# A minibinder on the surface of an Hsp20 protein

The surface this binder covered was a patchwork of loops and strands, with aromatic and aliphatic side chains bordered by charged ones. It belonged to an Hsp20/alpha crystallin family protein from Candidatus Verstraetearchaeota.

Target sequence: MFPADYFDIQARLRGYMDGCLEPLTEIQETDNELIVRVDMPCVKSKDEIAVNVTEDTVSIEAKMEKAVQYERWGTFQRGVRFFKYSKTFTLPTKIDPERAKARFVKNVLELRLPKKEKVFKIEIQ

The binder had 67 residues, forming a short strand and three helices.

Starting sequence: MELRLDEEERRRLVAILRRVIANPDGIRGLSEEDAVLFQFLIQEVMGGSASREEARRTARRVLAELE

The two are predicted to dock like this:
Amino acid sequence: MFPADYFDIQARLRGYMDGCLEPLTEIQETDNELIVRVDMPCVKSKDEIAVNVTEDTVSIEAKMEKAVQYERWGTFQRGVRFFKYSKTFTLPTKIDPERAKARFVKNVLELRLPKKEKVFKIEIQ
Amino acid sequence: MELRLDEEERRRLVAILRRVIANPDGIRGLSEEDAVLFQFLIQEVMGGSASREEARRTARRVLAELE
């Protein structure tokens, strides 16, 4: 169960050194949209959140209101300190970024990402 | 990887895990600091990013190892 390979471990360690935490994320797929929910406790308001979407990716960054510090947790044997969330991931299907909507309520960021409609060429007669 | 916890840390983690397992809304019932701690530790145990459902399943497994 513990780390799949060396590069995954190094990426997490670099994130922790930069004070970044990857937030828990859930993707729910319906017929017409993807609903993404992201848990971000310690984020004061939507003004501290940046969300960027493309047809197939989501990138989330958010600043925590106050740094959260733990002295000797986990594998580090030293304090870890978090200032922000950061996560980038691919989506299971293509979406239309221009219709994407976001809201932040009770420490949860919710994205509603309508699925992309196919484009067809129309011949000129 | 092995979690190296003193007795106070272990008791805090057990309490966190029990609340997450009992609450279908995941980490909403935790203090903000405990919610951040849970997110950090569960991903350390899993070796990567987690969904809410994966985190809850992992919480049950970790709790069983601590008790």
């Amino acid at each position: 169960m513990f780390p799949a390979d060396y590069f995954d471990i190094q990426a997490r360690l670099r994130g922790y050194m930069d004070g970044c935490l990857e937030p828990l994320t859930e993707i729910q797929e319906t017929d017409n949209e993807l609903i993404v929910r992201v848990d971000m406790p310690c984020v004061k308001s939507k003004d501290e959140i940046a969300v960027n979407v493309t047809e197939d990716t989501v990138s989330i960054e958010a600043k925590m209101e106050k740094a959260v510090q733990y002295e000797r947790w986990g594998t580090f044997q030293r304090g870890v300190r978090f200032f922000k969330y950061s996560k980038t991931f691919t989506l299971p299907t293509k979406i239309d970024p221009e219709r994407a909507k976001a809201r932040f309520v009770k420490n949860v960021l919710e994205l509603r990402l309508p699925k992309k409609e196919k484009v067809f060429k129309i011949e000129i007669q | 990887m092995e979690l190296r916890l003193d007795e106070e840390e272990r008791r805090r983690l057990v309490a966190i895990l029990r609340r997450v397992i009992a609450n279908p809304d995941g980490i909403r019932g935790l203090s903000e600091e405990d919610a951040v701690l849970f997110q950090f530790l569960i991903q350390e145990v899993m070796g990567g990013s987690a969904s809410r459902e994966e985190a809850r399943r992992t919480a049950r497994r970790v709790l069983a190892e601590l008790e």

Every structure and outcome here was computed, and none was measured at the bench. Each step made one or more swaps in the best design so far, which we will call the template.

## Helix 2 and its neighbours

Step 1 made R28D, M46Y and S49H, which kept predicted affinity at the template's baseline. Binder positions 28 and 46 had no lasting contact before or after. In the loop after helix 2, His49 preserved serine's hydrogen bond to target Glu22 and leaned against Glu22 and Lys87, without evident benefit. The template stayed.

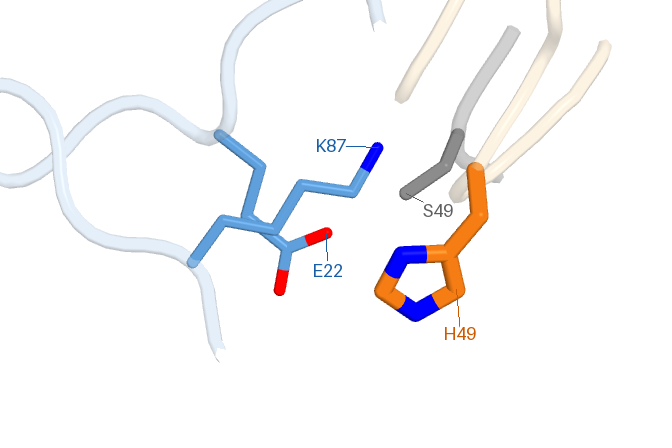
S49H beside target Glu22 and Lys87, with the old side chain gray, the new one orange and target residues blue. The close-ups each come from a single predicted structure, whose polar contacts are dashed; the description keeps to bonds found in a majority of the models.

In step 2, F38V, F40W and I42F likely made the binder neither tighter nor looser, and were not kept. On helix 2, Val38 lost target Leu24 while Phe42 gained it, perhaps in compensation. The binder shifted, and its Trp40 met target Trp73 and Phe82, where phenylalanine had met Tyr16, Phe76, Val80 and Phe82.

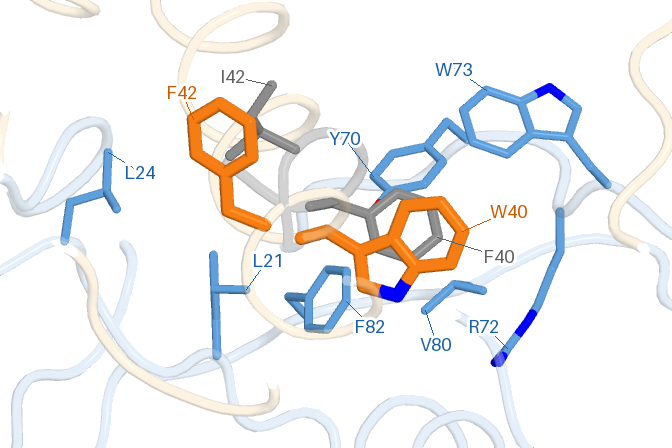
F40W and I42F, with target Leu24, Trp73 and Phe82.

In step 3, with A35K, Q39N and A50L, the binder's modelled hold was weaker. Binder Gln39 had hydrogen-bonded to target Tyr85 and the Asp39 backbone; the shorter asparagine bonded to the Glu22 backbone instead and lost Pro41. Binder Lys35 still touched target Pro41, Leu50 made a backbone bond with target Thr25, and the binder moved. No single swap could be blamed.

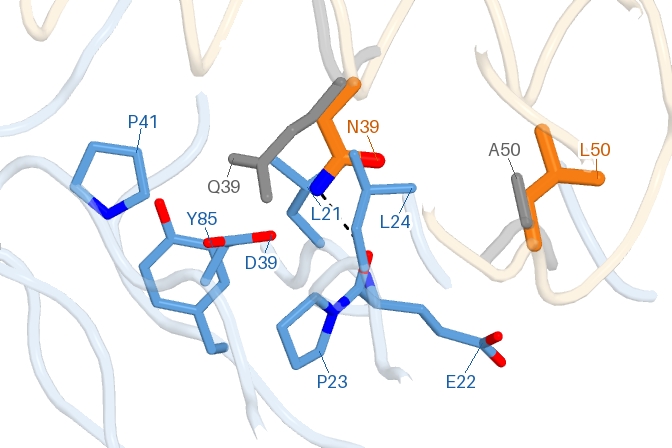
Q39N and A50L, with target Glu22, Leu24, Pro41 and Tyr85.

Step 4, A55G, probably made no difference to binding and was set aside. Removing this helix 3 methyl group ended a contact with target Leu24, and binder Phe40 lost target Phe76. Neither contact seemed essential.

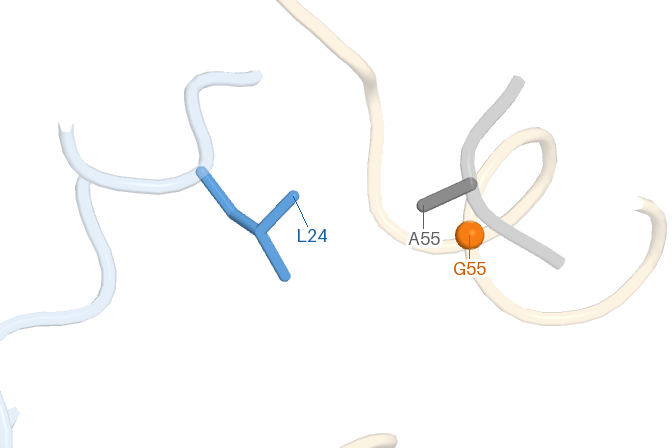
A55G beside target Leu24.

With Q39M in step 5, binding was expected to increase over the template. This helix 2 position gave up its hydrogen bonds, and methionine settled among target Leu21, Pro23, Leu24, Pro41 and Tyr85. That largely nonpolar pocket plausibly suited a long, flexible hydrophobic chain better than either amide tried there. Q39M entered the template.

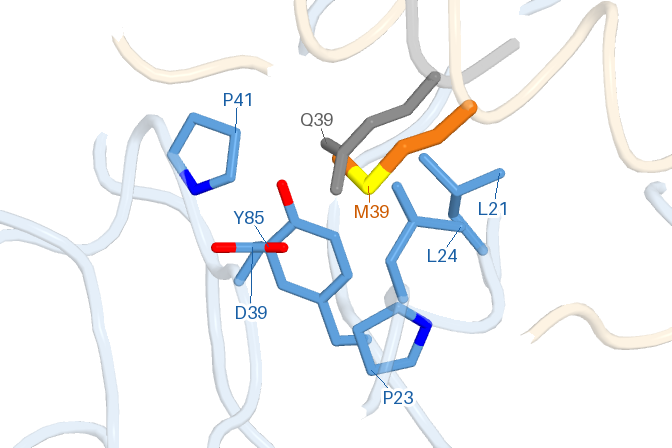
Q39M among target Leu21, Pro23, Leu24, Pro41 and Tyr85.

Step 6 tried F38V alone, which lowered predicted affinity relative to the template. Valine, apparently too short, again lost target Leu24. The same swap had been tolerated in step 2, which fitted the idea that binder Phe42 had covered for it, although the backgrounds differed in other ways too.

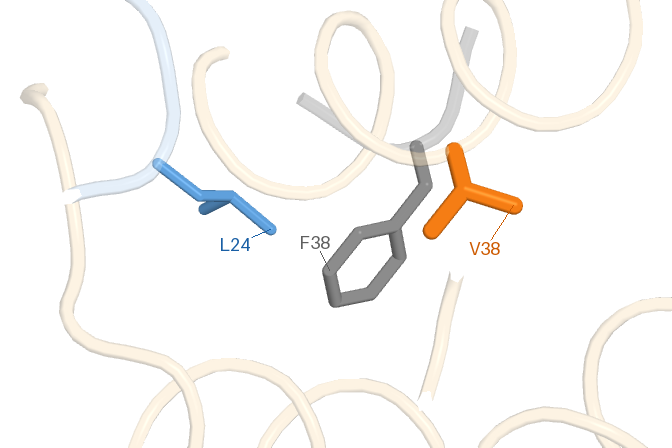
F38V beside target Leu24.

In step 7, F40M likely left the binder no tighter and no looser. Methionine kept target Phe82 and traded Tyr16, Phe76 and Val80 for Trp73. A hydrophobic chain without a ring seemed adequate in this aromatic patch, but the template retained phenylalanine.

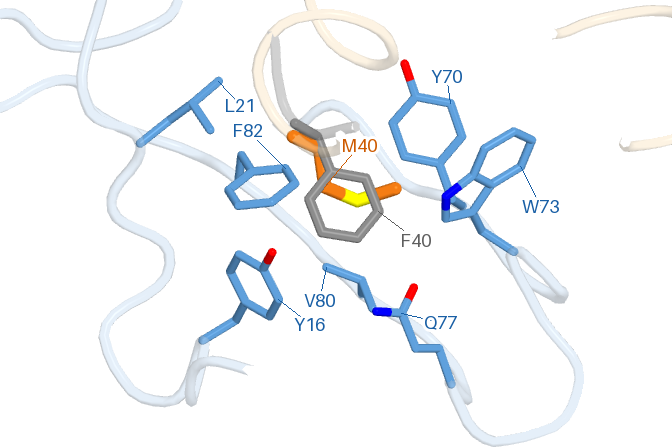
F40M among target Tyr16, Trp73, Val80 and Phe82.

## Across the helices and connecting loops

In step 8's variant, L3Y with R52W and A55F, the computed hold was weaker. On helix 3, binder Arg52 had formed salt bridges with target Glu26 and Asp39 and a backbone bond with Thr25. Tryptophan lay against target Leu24 and Glu26 but made none of those bonds, a plausible cost. Binder Phe55 kept target Leu24, and Tyr3 only grazed the surface.

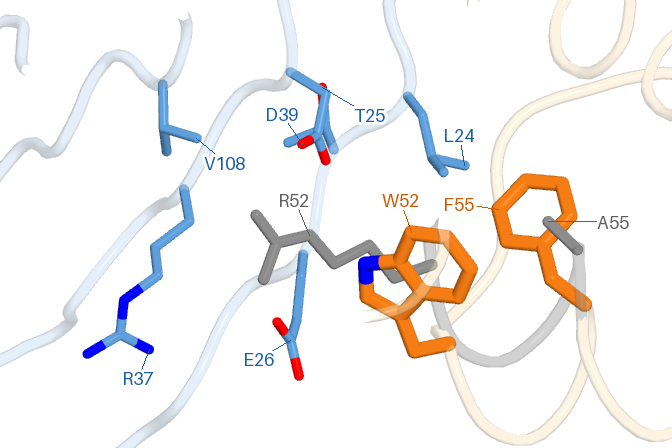
R52W and A55F, with target Leu24, Thr25, Glu26 and Asp39.

Step 9, combining E9D, L37K and S49H, probably impaired binding. On helix 1, the shorter Asp9 kept a salt bridge to target Arg72 but lost Trp73 and the hydrogen bond to the Gly74 backbone. Binder Lys37 also let go of target Trp73. Since S49H had been tolerated in step 1, suspicion fell on the other two swaps.

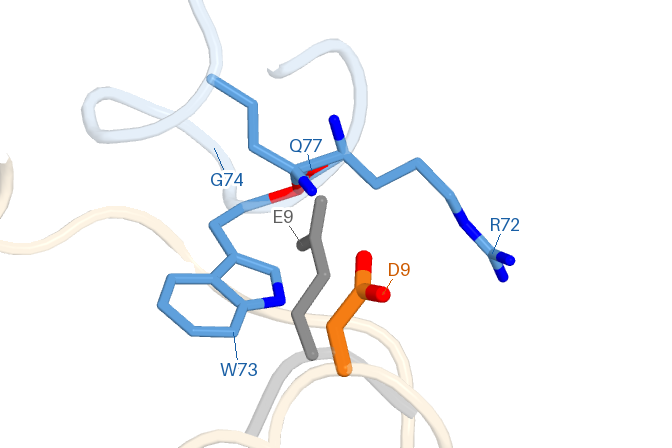
E9D beside target Arg72, Trp73 and Gly74.

After E32D, F40W and E65R in step 10, binding was expected to rise. The binder's larger Trp40 ring added target Tyr70 and Trp73 while giving up Phe76. Binder Asp32 kept its hydrogen bond to target Asn107 but not to the Cys42 backbone, and Arg65 made no lasting contact. Tryptophan was a tempting explanation, but it was never isolated, and step 2 had included it without gain. All three swaps joined the template.

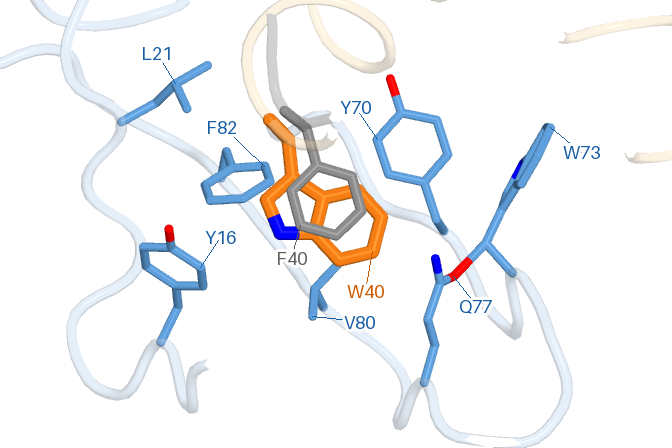
F40W among target Tyr16, Tyr70, Trp73, Val80 and Phe82.

Step 11 introduced I27W, V36W and G47W, which sharply lowered predicted affinity. Binder Ile27 had rested against target Asp39 and Pro41, Val36 against target Val68 and Tyr70, and Gly47 had only brushed target Arg12. The variant could not be placed reliably, so there were no new contacts to read. Crowding by the bulky rings was one possibility.

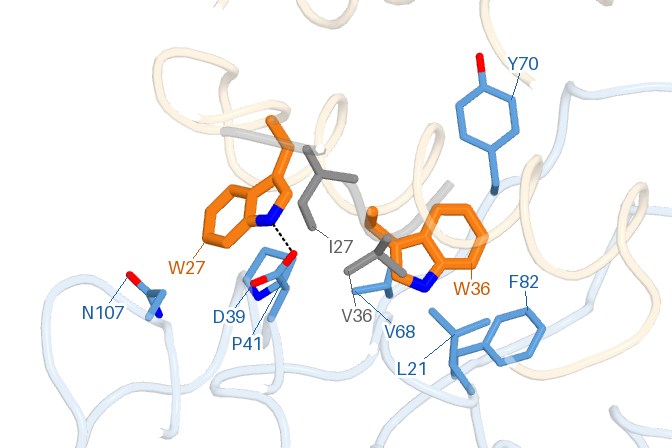
V36W and I27W, with target Asp39, Pro41, Val68 and Tyr70.

In step 12, Q43N, V45F and R52K likely made a looser binder. Binder Asn43 gained a hydrogen bond to target Tyr16 as Glu44 lost its own, and Phe45 reached target Ile9. Binder Lys52 kept the salt bridges but lost the backbone bond to target Thr25. These mixed changes did not clearly explain the result.

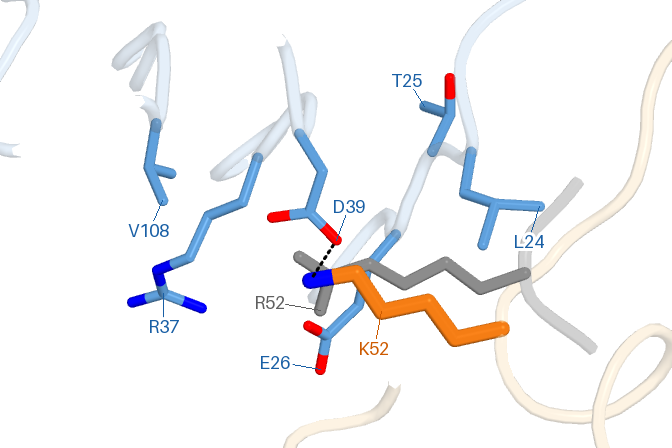
R52K beside target Thr25, Glu26 and Asp39.

With A50Y in step 13, the modelled hold weakened. In the loop before helix 3, tyrosine reached target Leu24, but binder positions 49 and 50 both lost hydrogen bonds to target Lys87, and binder Glu44 parted from target Tyr16. The ring may have displaced the loop.

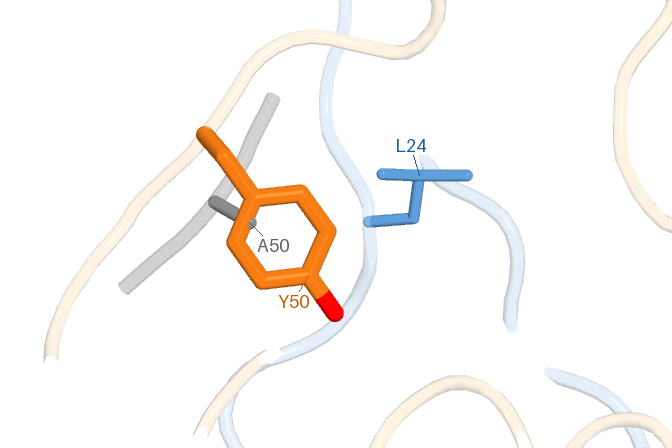
A50Y beside target Leu24.

Step 14, E9L, probably impaired binding severely. Binder Glu9 had lain against target Trp73 and hydrogen-bonded to the Gly74 backbone; leucine merely skimmed target Leu13. The binder shifted, and its Arg12 and Leu41 also left target Trp73. Together with aspartate's lost contacts in step 9, this suggested that both glutamate's reach and its polar tip mattered.

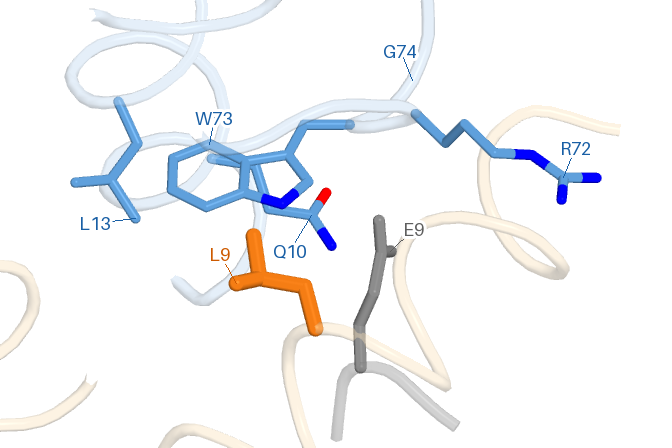
E9L, with target Leu13, Trp73 and Gly74.

With A35G in step 15, binding was expected to increase. This helix 2 position drew back to a faint contact with target Pro41, while binder Leu66, on helix 3, gained target Phe7. Glycine usually costs a helix stability, and the local contacts did not explain the gain; perhaps losing the methyl group let the binder settle differently. A35G was carried forward.

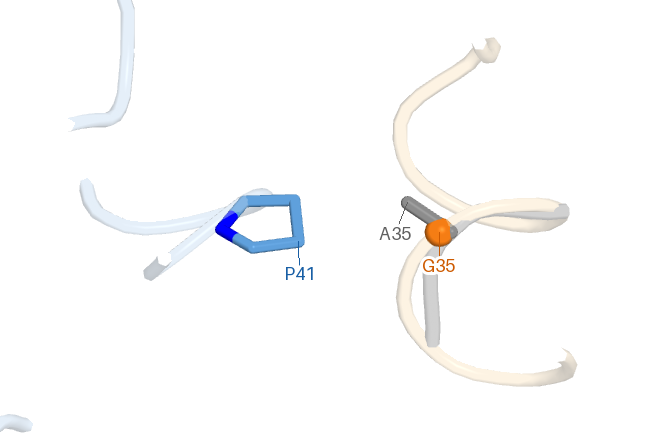
A35G beside target Pro41.

## The binder's strand and the ends of helix 2

Step 16 made E2R, M46L and V62I, which lowered predicted affinity from the template's level. On the binder's strand, Arg2 turned a like-charge encounter with target Asp8 into a salt bridge. However, binder Ile62 only grazed target Ile9, where valine had sat snugly, and Leu46 scarcely reached it. Binder Glu44 also lost its bonds to the backbone of target Arg12 and Arg14. Those losses may have outweighed the new charge pair.

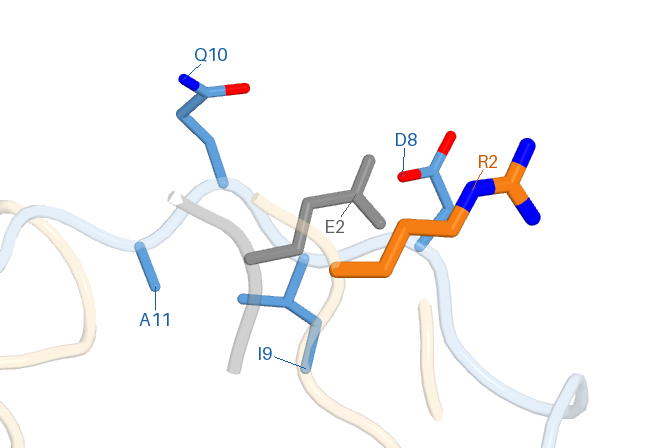
E2R beside target Asp8, Ile9, Gln10 and Ala11.

In step 17's variant, D32V with Q43H and L66V, the computed hold was far weaker. Binder Val32 could not reproduce aspartate's hydrogen bonds to target Asn107 and the Cys42 backbone, both present in this template. Binder His43 lost the bond to the target's Glu22 backbone, and Val66 lost target Phe7 and Ile9. Backbone pairing between binder Leu3 and target Ile9 went too, and the blame could not be apportioned.

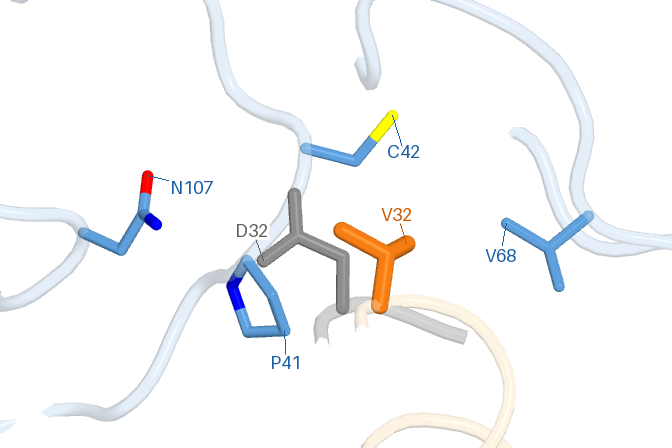
D32V beside target Pro41, Cys42 and Asn107.

Step 18, E44K, probably impaired binding greatly. Late in helix 2, binder Glu44 had hydrogen-bonded to the backbone of target Arg12 and Arg14 and rested against Arg14. Lysine touched only target Phe76, and the binder's strand lost contacts as well. A positive charge was plausibly unwelcome beside those arginines.

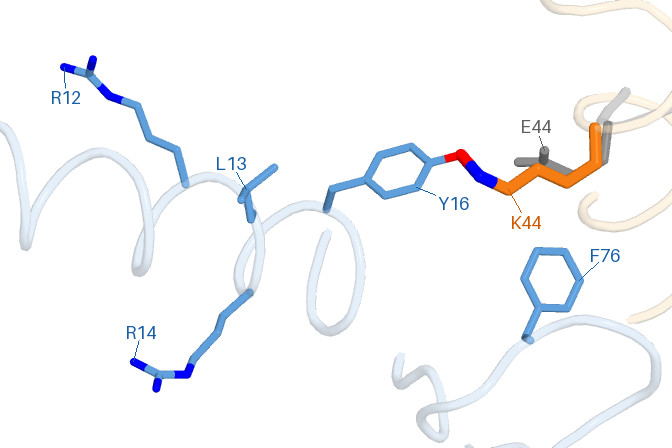
E44K, with target Arg12, Arg14 and Phe76.

After Q43S, E44A and G48R in step 19, binding was expected to decrease. The binder's short Ser43 and Ala44 lost the hydrogen bonds to target Glu22, Arg12 and Arg14, and its Arg48 found no steady partner. The decline was smaller than with Lys44, hinting that removing the charge cost less than reversing it, though the accompanying swaps blurred that comparison.

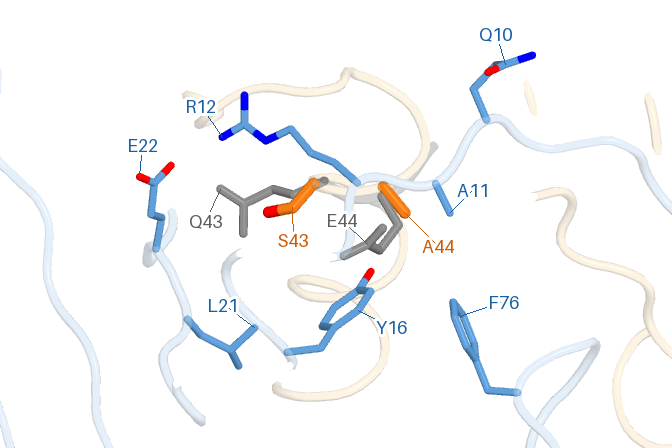
E44A and Q43S, with target Arg12, Tyr16 and Glu22.

## The whole interface

The best design came from step 15 and carried E32D, A35G, Q39M, F40W and E65R. It was predicted to bind far better than the starting design, with a confidently modelled interface.

Final sequence: MELRLDEEERRRLVAILRRVIANPDGIRGLSDEDGVLFMWLIQEVMGGSASREEARRTARRVLARLE

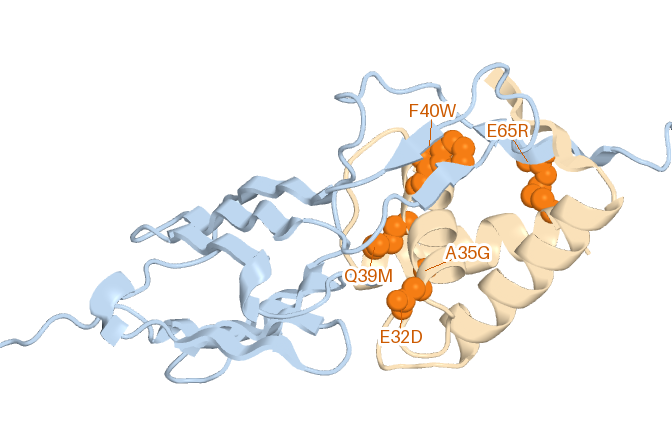
The final complex, with the target pale blue, the binder pale orange and side chains that differ from the start as orange spheres.

So what did this target want? The predictions favored a hydrophobic face on helix 2. Binder Met39 filled the pocket around target Leu24, Pro41 and Tyr85, and binder Phe38 covered that same leucine. Position 40 accepted several large nonpolar side chains, with tryptophan in the best design, while position 35 did better with glycine than alanine.

Around that face, the predictions favored polar residues that reached the target's backbone, most clearly binder Glu9 and Glu44. With less certainty, since the evidence came from combined swaps, they favored an acid at binder position 32, glutamine at 43, arginine at 52 facing target Glu26 and Asp39, and leucine at 37 against target Trp73. In the final model, the binder's strand also paired with the target's N-terminal segment, which binder Val62 and Leu66 helped cover.

The changes to avoid, on these predictions, were leucine at binder position 9, lysine at 44, shrinking 38 on its own, tyrosine at 50, and tryptophans at 27, 36 and 47 together.